Engineer: Which surface of the target does the binder cover?

Analyst: The target is dihydrofolate reductase from Dismasvirus, and the site spans several strands, neighbouring loops and an acidic helical stretch. All structures and binding verdicts here are computed, with outcomes taken from a predicted interface score rather than measurement.

Engineer: The binder is an antibody Fv, with heavy (HC) and light (LC) chains each numbered sequentially.

The target sequence is: MTTDAIAVWAEALEPGGTSSVMGADTPSGLPWPDQPKDMQHFRRLTAGRTLVMGRKTFDMLPMSMKTREHLRERPMIVLTRDTSRLHAVTAGLLIQGIGWVEDERTAGSLLRELAKPSTIWDHYAERPVAVIGGKGVIELFAPHLDRLEVTRVHGRYVGDVAAPSDSVFDCFTPAGSVQTDGLTFHTYHRRNRA

The starting design is: VH: QVQLQQSGAELMKPGASVKISCKATGYNIIGYTLAWVKQRPGHGLEWIGEIEPDIGVTNYNEKFKGKATFTADTSSNTAYMQLSSLTSEDSAVYYCARGLRGRRVLDYWGQGTTLTVSS VL: DIQMTQTTSSLSASLGDRVTISCRASQDISNYLNWYQQKPDGTVKLLIYYAGKLHSGVPSRFSGSGSGTDYSLTISNLEQEDIATYFCQQGKSLPLTFGGGTKLEIK

Folding the sequences together gives this model.
Amino acid sequence: MTTDAIAVWAEALEPGGTSSVMGADTPSGLPWPDQPKDMQHFRRLTAGRTLVMGRKTFDMLPMSMKTREHLRERPMIVLTRDTSRLHAVTAGLLIQGIGWVEDERTAGSLLRELAKPSTIWDHYAERPVAVIGGKGVIELFAPHLDRLEVTRVHGRYVGDVAAPSDSVFDCFTPAGSVQTDGLTFHTYHRRNRA
Amino acid sequence: QVQLQQSGAELMKPGASVKISCKATGYNIIGYTLAWVKQRPGHGLEWIGEIEPDIGVTNYNEKFKGKATFTADTSSNTAYMQLSSLTSEDSAVYYCARGLRGRRVLDYWGQGTTLTVSS
Amino acid sequence: DIQMTQTTSSLSASLGDRVTISCRASQDISNYLNWYQQKPDGTVKLLIYYAGKLHSGVPSRFSGSGSGTDYSLTISNLEQEDIATYFCQQGKSLPLTFGGGTKLEIK
Repeated sequence: MTTDAIAVWAEALEPGGTSSVMGADTPSGLPWPDQPKDMQHFRRLTAGRTLVMGRKTFDMLPMSMKTREHLRERPMIVLTRDTSRLHAVTAGLLIQGIGWVEDERTAGSLLRELAKPSTIWDHYAERPVAVIGGKGVIELFAPHLDRLEVTRVHGRYVGDVAAPSDSVFDCFTPAGSVQTDGLTFHTYHRRNRA
Repeated sequence: QVQLQQSGAELMKPGASVKISCKATGYNIIGYTLAWVKQRPGHGLEWIGEIEPDIGVTNYNEKFKGKATFTADTSSNTAYMQLSSLTSEDSAVYYCARGLRGRRVLDYWGQGTTLTVSS
Repeated sequence: DIQMTQTTSSLSASLGDRVTISCRASQDISNYLNWYQQKPDGTVKLLIYYAGKLHSGVPSRFSGSGSGTDYSLTISNLEQEDIATYFCQQGKSLPLTFGGGTKLEIK
């Protein structure tokens, strides 16, 4: 079996259009009111995975996700050019900033490095990966991912973080959908690589 | 087996409205888009637009805005297209087709519904 | 809107022949190019997606090629069941647009 690298995100439409958002500057980091079923879904999908994200997504995560206990199960890699500033506020935590992932090729290189035993990557390696945002980071990794786990939050909401473009789905096909209480959980599997 | 079964042929007068149905079997429409395509002799195939049935979001070809309206009923696994203010230019065969997010490919098509608009 | 052109509107060929049908986009479509077969009774089926990938259940005598703005569908070893009209369609941007079709007849 391959590395089982996935993306996980939730999105909703913006008011008055067809654009979607996936985040906001709120206590939860989300544009919509508390969605316990989506939070439970996210926790289930990400348990035991190294989380890869952009700096803006990291800054918007609730502090409860940045505790030593939470990070032990979900260590974090944050893509940022300013690794010194990140490390100054995250010292001693399983949060690693890196600045060298800039394109599709280097995104693939990171996933290959994390799939191997490594003294450099230590706690972050040999775990399946979940890419959790934002838009650009998900788009960057999409060609290398095995599965997309997308929550459609019903309704329209104002947010600060745009959802990934539809082109992310180019390499994927629907594999199942579950509708529940104003949410739809969509699973997409990578199309045949041959 | 994925199948899209459309409603039968329609003979209509100018100025009327018509609603064409597209019932899906063998899959759940929530996970896909559903497109509508018009075919007139000599004019080829025209994409009218699409609907995402899980949330009801529609994308219309600008040429057909105000002419076509899409709806879906997820409980009956059925999509609908309404055409309003019919003219002779609306005489055509209309197809529904299942769409995939991303590449915008139409992988399964209905049998077509012939609409004739005559005075 | 992206215009799709199939300059050959009809072709006539013999059983067993190899036929190539061309399709040109008005701008780069980055292999977001699909091919459909419409039988005389009106039945439409997907043959090829993403320029060259064979849809499930489609015979291997069908193949697609091309890139950028220029694409082709090739049918080798023509059979009687291949009597149809063939359409290309771009999936790069909305609205989706189709070529005018190429009608294939077998003698």

What happens with E to H at HC position 52, in CDR-H2?

Analyst: The start has no reliable pose, so E52 has no contacts to describe. Predicted binding is far stronger, and this candidate becomes the working design. H52 hydrogen-bonds to target R152. Removing a negative charge may also help, since HC D54 is close by.

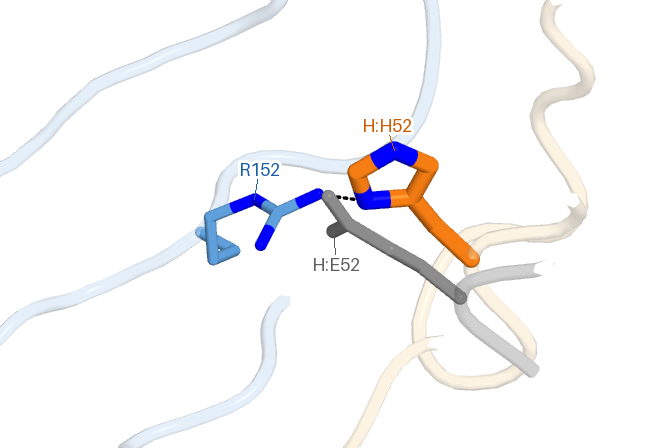
HC E to H at position 52 beside target R152, with the old side chain gray, the new one orange and target residues blue. Only one of the repeated predictions is pictured each time, with dashes for its possible hydrogen bonds; some don't hold up in repeat predictions, and the text doesn't count them.

Engineer: What about three HC mutations: I to N at 30, G to I at 31 and V to D at 57?

Analyst: I30 rests on target S177, G31 grazes P174, S177 and H186, and V57 lies against L13 and R156. The candidate is far inferior by the score and is dropped. No dependable pose emerges. Making two hydrophobic contacts polar could be costly, but the mutations cannot be separated.

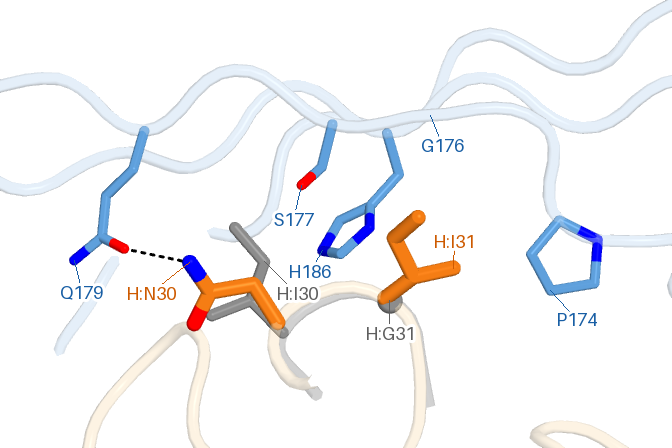
HC I to N at 30 and G to I at 31, near target P174, S177 and H186.

Engineer: And I to L at HC position 55?

Analyst: I55 nestles against target L13, R152 and H154. The predicted effect is negative, so isoleucine stays. Leucine touches the same residues, but HC D54 loses its backbone hydrogen bond to H154. The different branching may nudge the loop.

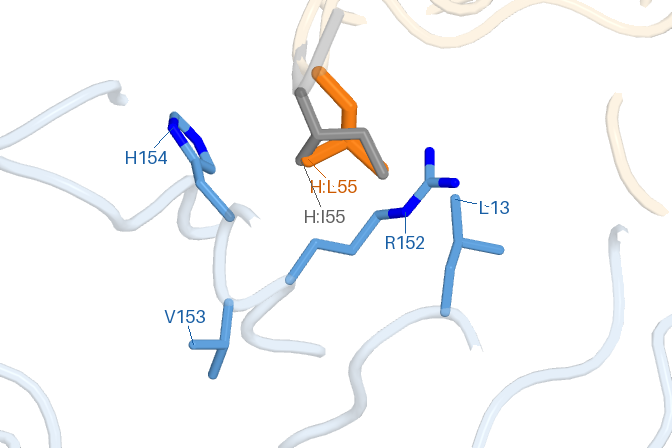
HC I to L at 55, with target L13, R152 and H154.

Engineer: Suppose HC takes L to I at 34, R to Y at 101 and G to R at 102.

Analyst: L34 makes no lasting contact. In CDR-H3, R101 forms salt bridges with target E11 and D166 and touches F169, though it sits near the like-charged R152. G102 skims D166, F169 and D170. Predicted binding is weaker, and the set is discarded. I34 still makes no lasting contact, Y101 leans on R152, and R102 takes over the E11 bridge. Losing the D166 bridge may contribute.

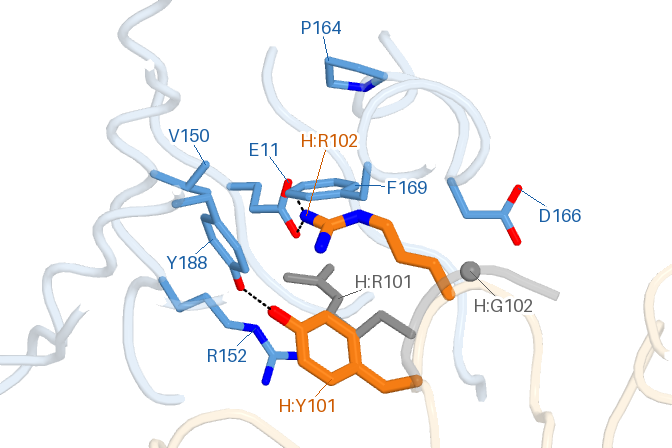
HC R to Y at 101 and G to R at 102 near target E11, R152 and D166, with the old binder overlaid on the new pose.

Engineer: How does Y to E at LC position 32, in CDR-L1, fare?

Analyst: Y32 lies against target D170 and hydrogen-bonds to it. This candidate is inferior by the score, so tyrosine remains. E32 holds no stable contact, plausibly because one carboxylate repels the other.

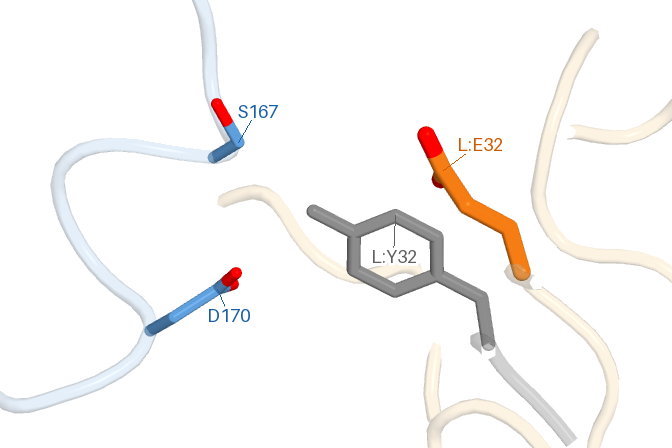
LC Y to E at 32, with target S167 and D170.

Engineer: Take V to Y at 57, T to Q at 58 and R to W at 101, all in HC.

Analyst: V57 contacts target L13 and R156, the T58 backbone hydrogen-bonds to R156, and R101 bridges E11 and D166. The predicted effect is strongly negative, and none is kept. The pose becomes uncertain. Added bulk and lost charge are both possible causes.

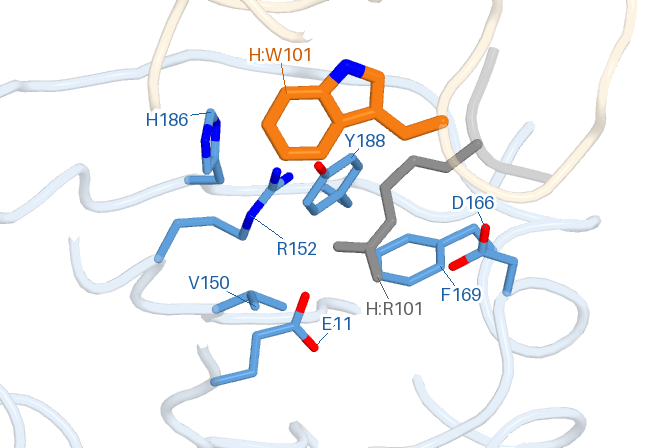
HC R to W at 101, overlaid on the earlier pose near target E11, D166 and F169.

Engineer: What does I to L at HC position 30, in CDR-H1, do?

Analyst: I30 sits on target S177. Predicted binding is stronger, making this the working design. L30 reaches Q179 as well, so its shape probably suits that strand better. Elsewhere, HC R103 trades a backbone hydrogen bond to D170 for a salt bridge.

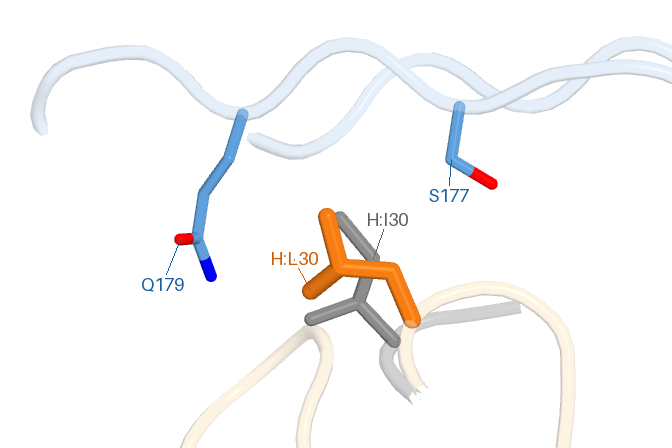
HC I to L at 30, with target S177 and Q179.

Engineer: Consider V to W at HC 57, R to V at HC 101 and Y to H at LC 32.

Analyst: V57 touches target L13, R101 holds E11 and D166, and Y32 now just brushes S167. By the score, the candidate is much inferior and is set aside. It has no trustworthy pose. Again a large ring at 57 accompanies loss of R101, so neither can be singled out.

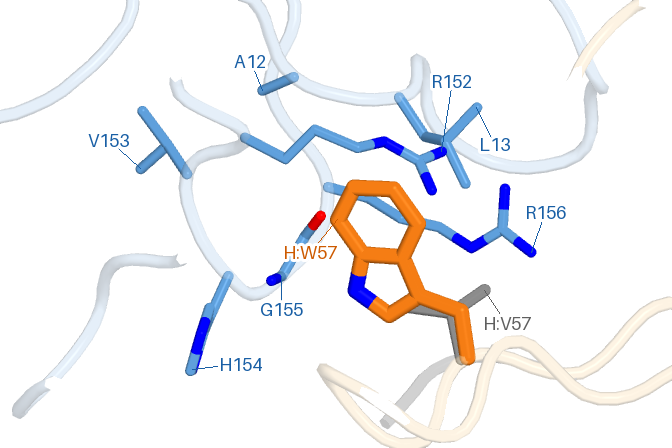
HC V to W at 57, overlaid on the earlier pose near target L13 and R156.

Engineer: What about N to D at HC position 59?

Analyst: N59 hydrogen-bonds to target R156. Predicted binding weakens, so asparagine stays. D59 gains a salt bridge with R156, but HC H52 loses its bond to R152 and HC R103 its packing on D170. One new charge pair apparently fails to repay those shifts.

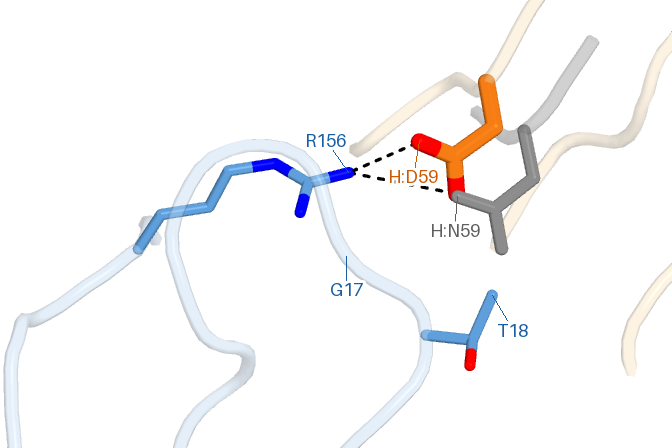
HC N to D at 59, with target T18 and R156.

Engineer: And D to Y at HC position 54?

Analyst: D54 forms a salt bridge with target R152 and a hydrogen bond with H186, while its backbone bonds to H154, Q179 and T184. The predicted effect is sharply negative, and D54 is retained. No credible pose remains. A large neutral ring probably cannot fit this polar network or replace the charge.

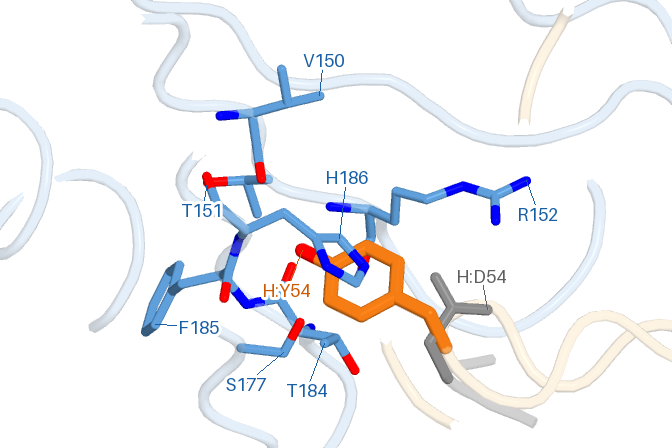
HC D to Y at 54, overlaid on the earlier pose near target R152, T184 and H186.

Engineer: How about R to L at HC position 103?

Analyst: R103 makes a salt bridge and a hydrogen bond with target D170, but lies near R191. The candidate is superior by the score and becomes the working design. L103 rests on D170 and bonds to it through its own backbone, and LC Y32 regains contact there. Relief of repulsion from R191 may explain the gain.

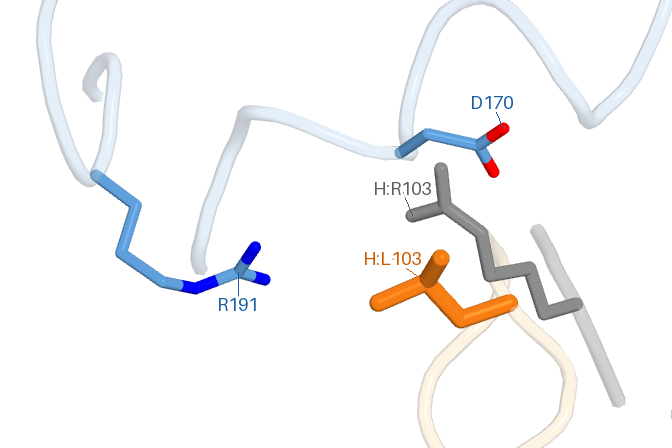
HC R to L at 103, with target D170 and R191.

Engineer: Now take HC L to F at 100, G to R at 102 and L back to R at 103.

Analyst: L100 scarcely reaches target P174 and R191, G102 skims the acidic helix, and L103 holds D170. Predicted binding is stronger, and all three carry forward. F100 meets F169 and Y188. R102 lies along L13, S19 and S20 and forms a salt bridge with D166. R103 bridges D170 and bonds to the D166 backbone, while LC Y32 lets go of D170. The loop seems to fill the site better as a unit, though no single mutation can be credited.

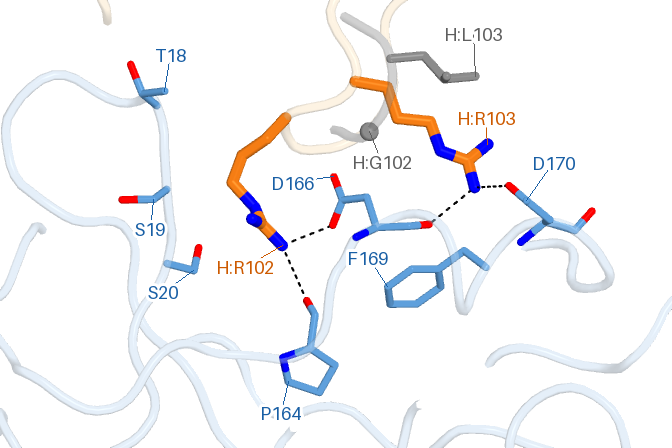
HC G to R at 102 and L to R at 103 near target S20, D166 and D170, with the old binder overlaid on the new pose.

Engineer: What follows from HC G to D at 31, V to I at 57 and R to L at 102?

Analyst: G31 lightly touches target P174, S177 and H186, V57 contacts L13, G155 and R156, and R102 makes the contacts just described. The predicted effect is positive, giving a new working design. D31 settles on P174, and I57 keeps valine's partners. L102 gives up the salt bridge but still covers L13, S19 and S20 and keeps the backbone bond to D166. Filling that space may matter more than charge, although the three contributions are unresolved.

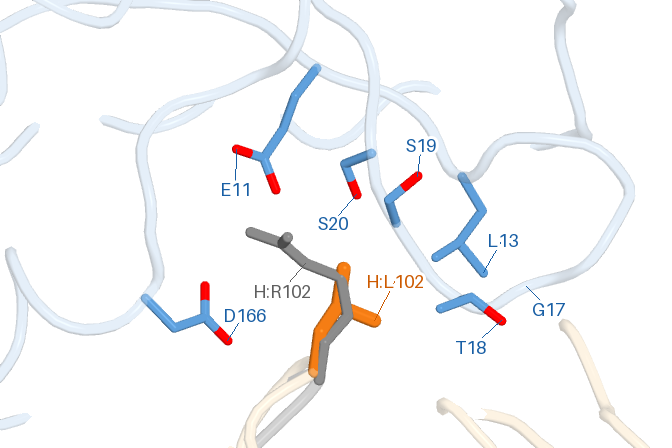
HC R to L at 102, with target L13, S19, S20 and D166.

Engineer: And HC D to T at 54, I to S at 55 and R to K at 101?

Analyst: D54 anchors the network around target R152, I55 contacts L13, R152 and H154, and R101 bridges E11 and D166. Predicted binding is much weaker, so the working design stands. The pose is no longer reliable. Lysine preserves the charge at 101, but the acid at 54 and the hydrophobic bulk at 55 vanish together, which could explain it.

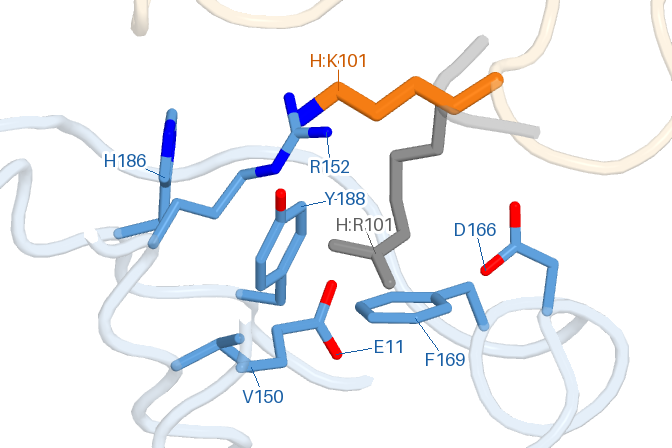
HC R to K at 101, overlaid on the earlier pose near target E11 and D166.

Engineer: What about D to N at HC position 31?

Analyst: D31 rests on target P174. The predicted effect is about neutral, and D31 stays. N31 keeps that contact and adds a hydrogen bond to S177, suggesting that the charge matters little here.

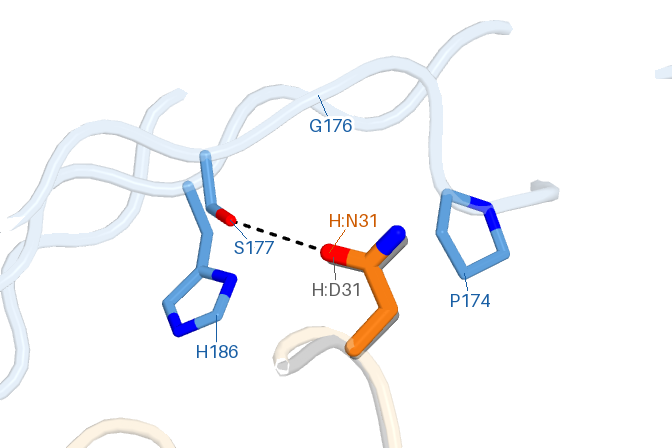
HC D to N at 31, with target P174 and S177.

Engineer: Which design is best overall?

Analyst: The one with HC L30, D31, H52, I57, F100 and L102, and R103 restored. It is far superior to the start by the score, with a confidently predicted interface.

Its sequence is: VH: QVQLQQSGAELMKPGASVKISCKATGYNILDYTLAWVKQRPGHGLEWIGEIHPDIGITNYNEKFKGKATFTADTSSNTAYMQLSSLTSEDSAVYYCARGFRLRRVLDYWGQGTTLTVSS VL: DIQMTQTTSSLSASLGDRVTISCRASQDISNYLNWYQQKPDGTVKLLIYYAGKLHSGVPSRFSGSGSGTDYSLTISNLEQEDIATYFCQQGKSLPLTFGGGTKLEIK

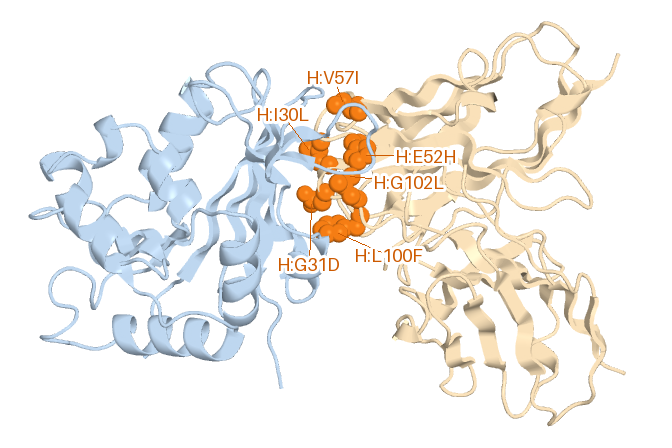
The final complex, with the target pale blue, the binder pale orange and side chains that differ from the start as orange spheres.

Engineer: So what does this target want from a binder?

Analyst: The predictions favor an interface carried mainly by CDR-H2 and CDR-H3. In CDR-H2, that means H52 and a small acid at 54 facing target R152, isoleucines at 55 and 57 against L13, and a neutral amide at 59 for R156. In CDR-H3, they favor an aromatic at 100 against F169 and Y188, leucine at 102, and arginine at 101 for E11 and D166, though those choices rest on grouped mutations. Arginine or leucine can serve at HC 103, depending on its neighbours. Leucine suits HC 30, and HC 31 accepts aspartate or asparagine.

They disfavor tyrosine at HC 54, leucine at HC 55, and acids at HC 52, HC 59 or LC 32. Large rings at HC 57 and replacements for HC R101 also look risky, but appear only alongside other mutations.